Nanobody design against a Halorubrum DUF7344 domain

A tyrosine on one of the target's helices stood out at this site, in a neighbourhood otherwise rich in arginines and glutamates. The target was a DUF7344 domain-containing protein from Halorubrum, and the binder was a 113-residue nanobody. All structures and binding effects described here were computed, and however plausible, none was measured.

Target sequence: MPNDLSTSDILTVLAERRRRLLLRLLRDARTPLPVTELAERIGEYESGGPESSDPLSIRLRLRHAHLPKLEAAAVVEFDEGKGTVRPARNFDVLVRFLEKVEAGERSRSDR

Starting nanobody: DVQLQASGGGSVQAGGSLRLSCVASQNIFRLFERGWYRQVPGSQRERVALIEGSRPSYAGSVEGRFTISRDNAKNSIYLQMNNLKPEDSAVYYCRALARHVYWGQGTQVTVSS

Structure prediction before any mutation:
């Protein structure tokens, strides 16, 4: 099993839209991303909806709620000194689940 | 390069139904999410319904009345709007969220009491 990550851990991490957005941003970036940039990008993606797009509010929620949960699951590593986030050991497992969601499940008849 | 085309708006009386459609001109690379937003003149656009893969979510004001769905073979999403209320009157926009944000042209929904 590539995962000391339980099914419950996977479901918990993927339950929050902002965590799913963060994982996709890190997948596409190829470099560690500043938390400030993550907050700005998430705010841009949420604009036009009823949710707040205040980058400071988003940054605080990332630092105090989302990043601790992701670090505890070994999905990301947060460098407090640099203020950057990078993929960690279980990142690829979570991204594979996200990619199945993005592709949608195709019904395959009898093959 | 990707263009979204929204359609299906119109006028109905309160309690009525409409079905909106949104077609993408091509497959969207690394698509995260598609959805519907609406806007009344002078207000911010507000989220109505989102679909991430096959996972829907709704604004509280429309939950139980609206249903978002998709047809990936047709690069399309839909919004079935039942039990419409005057406060649902707005321009409805579809959006696709990937590496870029794509917006469709709006389609007007007008609900008369």
């Amino acid at each position: 099993m590539p995962n000391d990550l339980s099914t419950s851990d996977i479901l918990t991490v993927l339950a929050e839209r902002r965590r799913r957005l963060l994982l996709r941003l890190l997948r596409d970036a190829r470099t560690p991303l500043p938390v400030t940039e993550l907050a700005e990008r998430i705010g841009e993606y949420e604009s036009g909806g009823p949710e707040s797009s205040d980058p400071l509010s988003i940054r605080l929620r990332l630092r105090h709620a989302h990043l601790p949960k992701l670090e505890a699951a070994a999905v990301v590593e947060f460098d407090e000194g640099k203020g950057t986030v990078r993929p960690a050991r279980n990142f690829d497992v979570l991204v594979r689940f996200l990619e199945k969601v993005e592709a949608g499940e195709r019904s395959r008849s009898d093959r | 390069d990707v263009q979204l085309q929204a359609s299906g708006g119109g006028s109905v009386q309160a309690g009525g139904s409409l079905r909106l459609s949104c077609v993408a001109s091509q497959n969207i690379f690394r698509l995260f999410e598609r959805g519907w937003y609406r806007q009344v003149p002078g207000s911010q656009r507000e989220r109505v319904a989102l679909i991430e893969g096959s996972r829907p979510s709704y604004a509280g004001s429309v939950e139980g009345r609206f249903t978002i769905s998709r047809d990936n073979a047709k690069n399309s999403i839909y919004l079935q709007m039942n039990n419409l209320k005057p406060e649902d009157s707005a321009v409805y926009y579809c959006r696709a969220l990937a590496r870029h944000v794509y917006w469709g042209q709006g389609t007007q929904v007008t609900v008369s009491s």

Residues are numbered sequentially along each chain, with no antibody numbering scheme. In the starting model, the target's Tyr45 lay against the binder's CDR3 residues Leu97 and Val101. The binder's Arg30, Glu33 and Glu52 formed salt bridges with target helix residues, while its framework met the target loop from Gly48 to Pro50. Each candidate was made from the current lead and compared with it.

The first candidate carried Leu50→Met in CDR2, and predicted affinity fell sharply. Leucine had rested against the target's Arg17, whereas the methionine variant could not be placed with confidence. Both side chains are hydrophobic and similar in size, so the original contact did little to explain such a large drop.

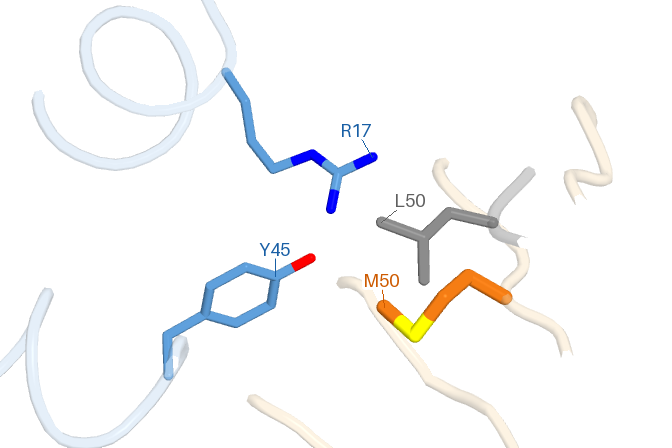
Leu50→Met beside the target's Arg17 and Tyr45, with the old side chain in gray, the new one in orange and target residues in blue. Throughout, dashed lines are the polar contacts of just the one model drawn; the discussion ignores those that don't recur across predictions.

Gly53→Tyr, also in CDR2, gave a much poorer predicted binder. The glycine had only grazed the target's Val101, and with tyrosine no reliable complex emerged. There may have been too little room for a large ring.

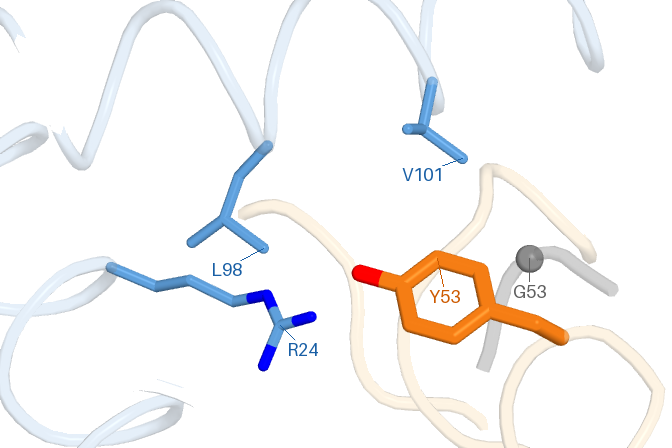
Gly53→Tyr with the target's Arg24, Leu98 and Val101.

With Phe32→Trp in CDR1, predicted affinity rose greatly. Phenylalanine had lain against the target's Arg20, Leu21 and Arg24. In a shifted pose, tryptophan kept Leu21 and Arg24 and reached Tyr45 in place of Arg20, suggesting that its larger ring spanned the nonpolar surface between the helices better. The binder's Arg99 also gained a backbone hydrogen bond to Tyr45, and its Trp103 met the target's Gly48, although its Tyr37 left Gly49. This candidate became the current lead.

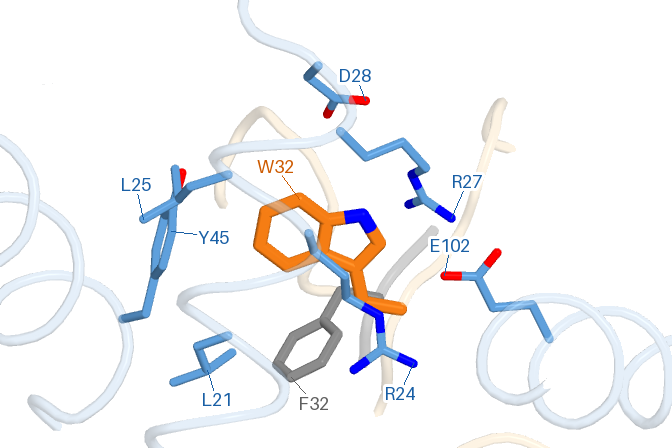
Phe32→Trp among the target's Leu21, Arg24, Leu25, Asp28 and Tyr45.

Next door, Leu31→Asn lowered predicted affinity. Leucine had brushed the target's Glu102 and Glu105, and asparagine brushed only Glu105. The pose moved and the binder's Leu50 lost touch with the target's Arg17, so the effect may have been indirect.

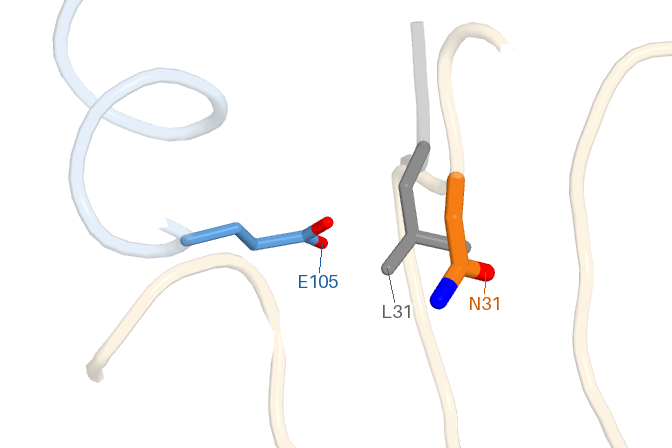
Leu31→Asn near the target's Glu105.

Gly53→Asn made a far poorer predicted binder. In the current lead, the glycine formed a backbone hydrogen bond with the target's Glu105, while the variant had no dependable pose. Asparagine may have crowded this close approach despite being able to form hydrogen bonds itself.

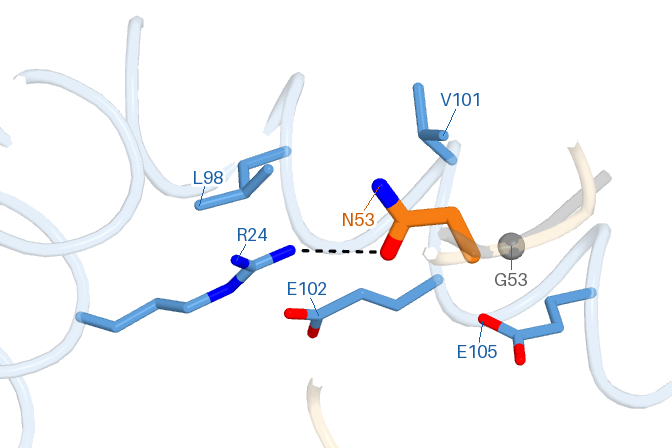
Gly53→Asn with the target's Val101, Glu102 and Glu105.

Predicted affinity fell with Arg30→Leu in CDR1. Arginine had formed a salt bridge with the target's Asp28 and lain along Arg27, despite their like charges. Leucine, shorter and neutral, held no lasting contact, which suggested that the salt bridge and packing were worth more than relief from the repulsion.

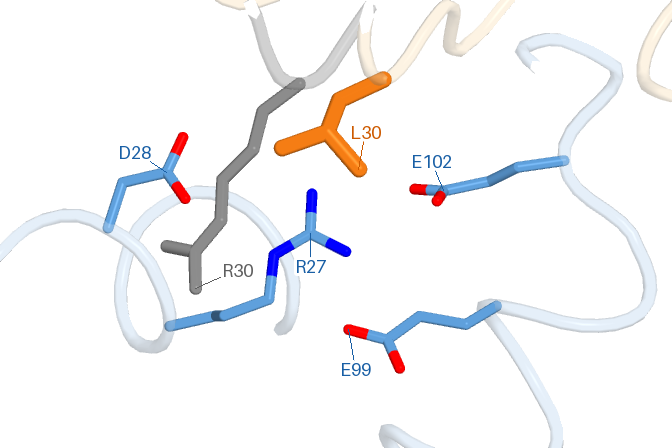
Arg30→Leu facing the target's Arg27, Asp28, Glu99 and Glu102.

The candidate with Leu97→Phe in CDR3 was a much poorer predicted binder. Leucine had sat against the target's Tyr45, and the variant's placement was uncertain. Although aromatic rings often pair well, a bigger, stiffer side chain probably did not fit this spot.

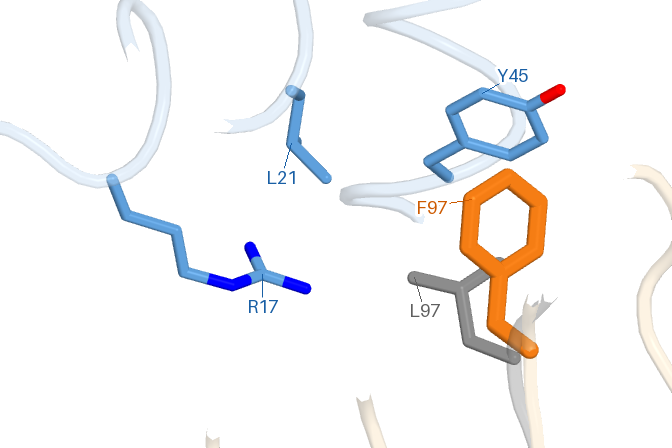
Leu97→Phe, overlaid on the earlier design's pose, with the target's Arg17, Leu21 and Tyr45.

Arg95→Leu, in the same loop, sent predicted affinity steeply down. Arginine had hydrogen-bonded to the backbone of the target's Tyr45 and Ser47, while sitting near the like-charged Arg17. No convincing complex was found with leucine, whose side chain cannot donate hydrogen bonds. Those bonds apparently outweighed the unfavorable charge.

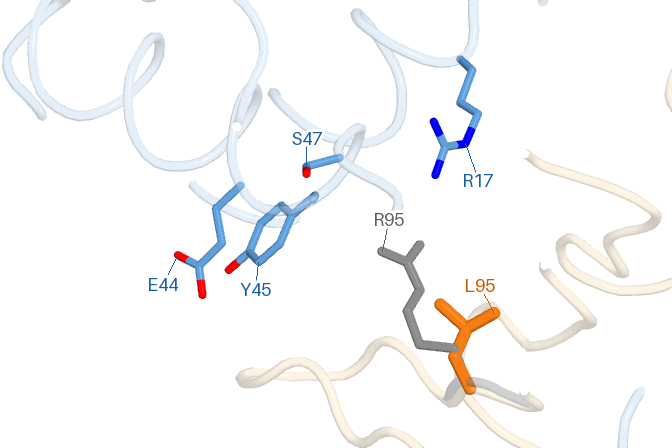
Arg95→Leu, overlaid on the earlier design's pose, with the target's Arg17, Glu44, Tyr45 and Ser47.

For Glu33→Ala in CDR1, predicted affinity fell a long way. The mutation removed a salt bridge with the target's Arg17, and the variant could not be docked reliably. This lead seemed to depend on that charge pair to hold its pose.

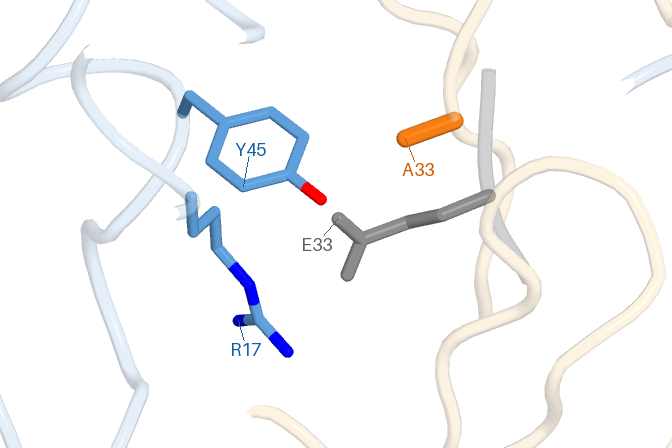
Glu33→Ala beside the target's Arg17 and Tyr45.

Trp32→His also produced a far poorer predicted binder. Tryptophan had covered the target's Leu21, Arg24 and Tyr45, whereas histidine left the binding mode unresolved. Its smaller, more polar ring was probably a weak match for the nonpolar parts of these side chains.

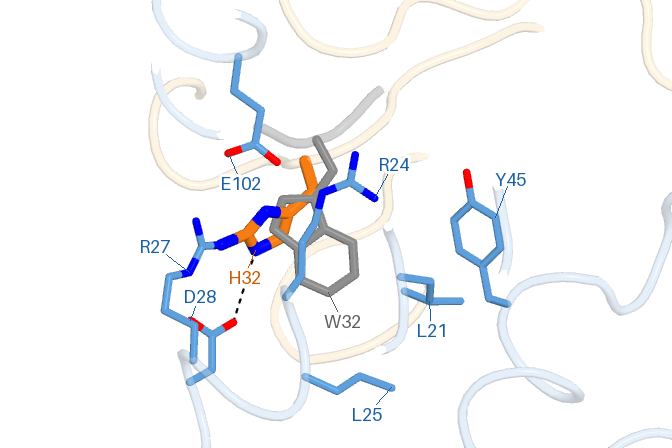
Trp32→His among the target's Leu21, Arg24, Leu25 and Tyr45.

One candidate combined Leu31→Gly, Leu50→Asn and Glu52→Tyr, and its predicted affinity fell heavily. Leu31 had been at the edge of the interface, Leu50 had touched the target's Arg17, and Glu52 had formed salt bridges with Arg20 and Arg24. No trustworthy pose remained. Losing an acid opposite those arginines was a plausible cause, but the three effects could not be separated.

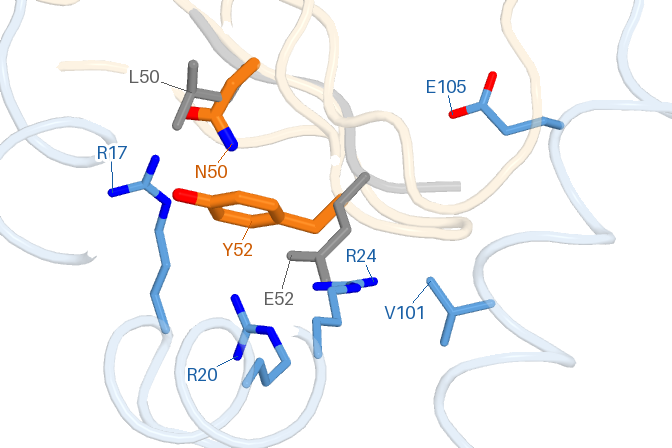
Glu52→Tyr and Leu50→Asn, overlaid on the earlier design's pose, with the target's Arg17, Arg20 and Arg24.

Together, Leu31→Phe, Trp32→Phe and Val101→Ala made a poorer predicted binder. Phe31 found no steady partner, while the smaller Phe32 and Ala101 kept their predecessors' partners, including the target's Tyr45. The binder's Ala98 gained a backbone hydrogen bond to Tyr45, and its Tyr37 moved from the target's Gly48 to Pro50, while its Arg45 also left Gly48. Thinner packing around the target's tyrosine may have contributed, though no mutation could be singled out.

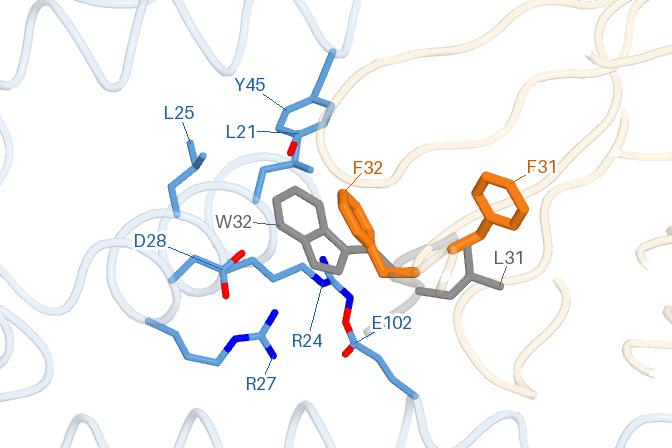
Trp32→Phe and Leu31→Phe with the target's Leu21, Arg24, Tyr45 and Glu102.

When Glu33→Ala was combined with Arg99→Tyr and Val101→Phe in CDR3, predicted affinity rose. Ala33 gave up the salt bridge with the target's Arg17 and only skimmed Tyr45. Arg99 had made backbone hydrogen bonds with the target's Arg41 and Tyr45; Tyr99 kept the Arg41 bond and settled against Leu25, Asp28 and Ala29. Phe101 covered the target's Glu44 as well as Tyr45.

The pose shifted too. The binder's Arg47 bonded backbone to backbone with the target's Gly48, touched Gly49 and came near the like-charged Arg17. Meanwhile, the binder's Tyr37 and Arg45 left Gly48, and its Leu50 left Arg17. Since Glu33→Ala alone had been very costly, the new aromatic packing probably compensated for it, although neither ring was tested separately. All three mutations were carried into the current lead.

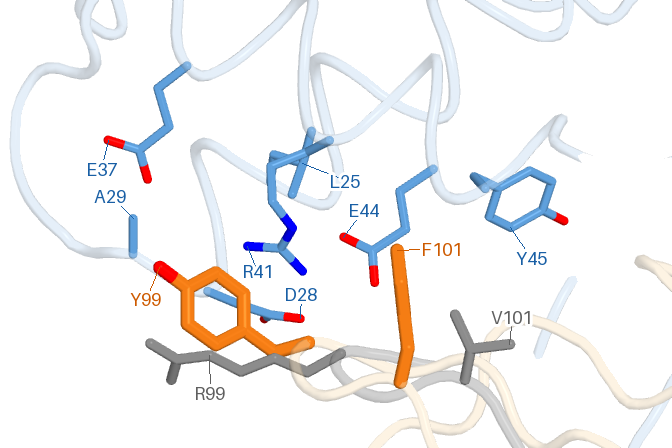
Arg99→Tyr and Val101→Phe with the target's Leu25, Asp28, Ala29, Arg41, Glu44 and Tyr45.

Gly53→Ala left predicted affinity essentially unchanged. Both residues made only glancing contact with the target's Glu105, so a methyl group appeared to fit without adding anything. The current lead kept glycine.

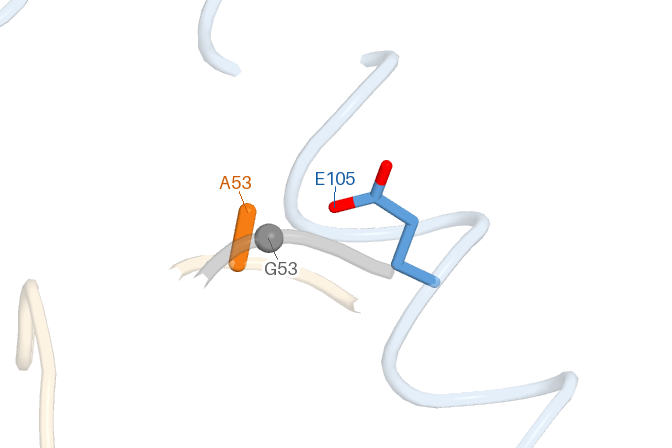
Gly53→Ala near the target's Glu105.

At the same position, Gly53→Lys yielded a much poorer predicted binder. Lysine might in principle have paired with the target's Glu105, which glycine had just grazed, but the model settled on no credible pose. Taken with tyrosine, asparagine and alanine, this suggested that size mattered more than charge here.

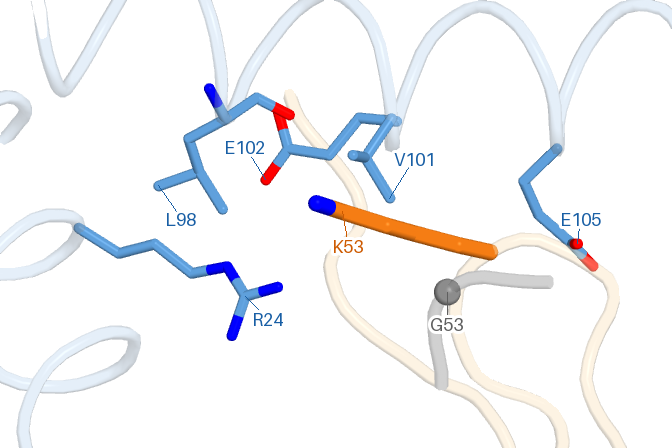
Gly53→Lys, overlaid on the earlier design's pose, with the target's Arg24, Val101, Glu102 and Glu105.

Predicted affinity fell sharply with Arg95→Gln. In the current lead, arginine hydrogen-bonded to the backbone of the target's Glu44, and the variant could not be positioned with any certainty. Glutamine can donate hydrogen bonds but, like leucine, is shorter and uncharged, so arginine's reach or charge was probably needed.

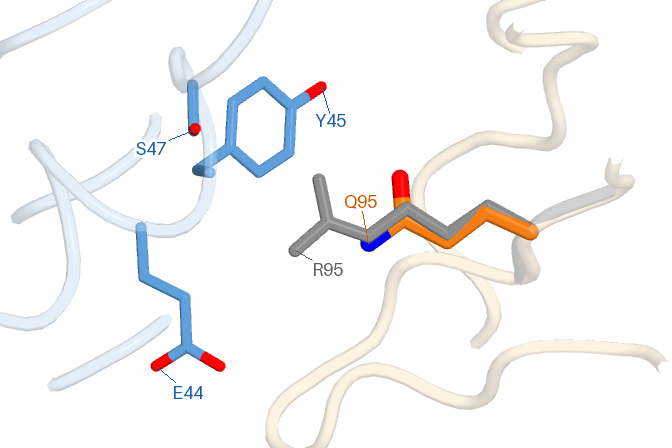
Arg95→Gln, overlaid on the earlier design's pose, with the target's Glu44, Tyr45 and Ser47.

Ser57→Glu in CDR2 gave a better predicted binder. Serine had made no consistent contact, whereas glutamate formed a salt bridge with the target's Arg17, likely replacing the acidic partner lost with Glu33. The binder's Glu52 also traded a hydrogen bond to the target's Tyr45 for a salt bridge with Arg20. This candidate took over as the current lead.

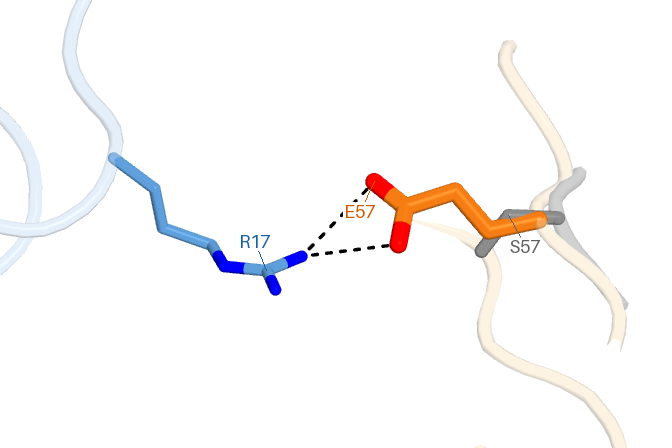
Ser57→Glu facing the target's Arg17.

With Arg34→Met in CDR1, predicted affinity fell. Neither residue touched the target steadily, but the binder's Arg30 lost its contacts with the target's Arg27 and Asp28, while its Phe29 gained packing and a backbone hydrogen bond with Arg106. Arg34 may therefore have helped to hold CDR1 in shape.

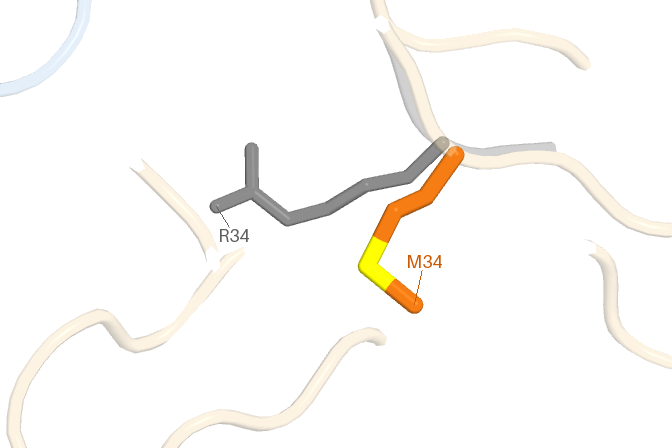
Arg34→Met, with no target residue close enough to be drawn.

The best design overall carried Phe32→Trp, Glu33→Ala, Ser57→Glu, Arg99→Tyr and Val101→Phe. It was a far better predicted binder than the starting nanobody, and its interface was modelled with confidence.

Final nanobody: DVQLQASGGGSVQAGGSLRLSCVASQNIFRLWARGWYRQVPGSQRERVALIEGSRPEYAGSVEGRFTISRDNAKNSIYLQMNNLKPEDSAVYYCRALAYHFYWGQGTQVTVSS

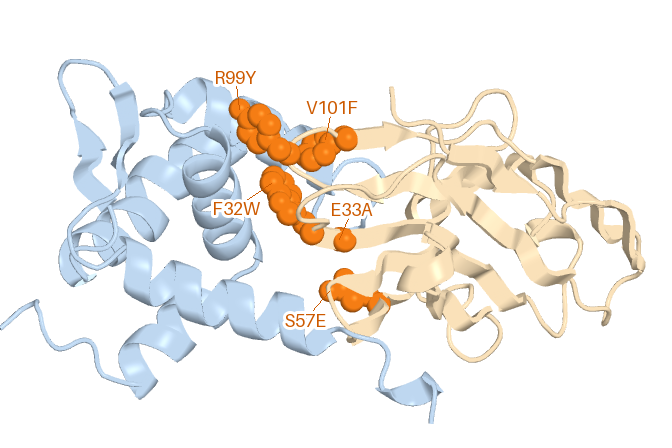
The whole final complex, with the target in pale blue, the binder in pale orange and side chains that differ from the start as orange spheres.

The predictions favored a binder that surrounded the target's Tyr45 with well-fitted hydrophobic side chains. Tryptophan at binder position 32 did best, linking Tyr45 to Leu21, Arg24 and Leu25 and hydrogen-bonding to Asp28, and leucine was preferred to phenylalanine at 97. The binder's Tyr99 and Phe101, supported only as part of a combination, extended this packing across both helices.

Around that core, the models favored acids facing the target's arginines: Glu52 opposite Arg20 and Arg24, and Glu57 opposite Arg17. They also favored the binder's Arg30 against the target's Asp28 and Glu99, and its Arg95 against the backbone of Glu44 and Tyr45. The framework's Arg47, never mutated, held the target loop at Gly48, Gly49 and Glu51.

The predictions argued against anything larger than alanine at binder position 53, a small polar ring at 32, neutral replacements for Arg30 or Arg95, and removing Arg17's acidic partner without compensation. They also favored leaving the binder's Leu31, Arg34 and Leu50 alone, even though none made a steady contact in the final complex.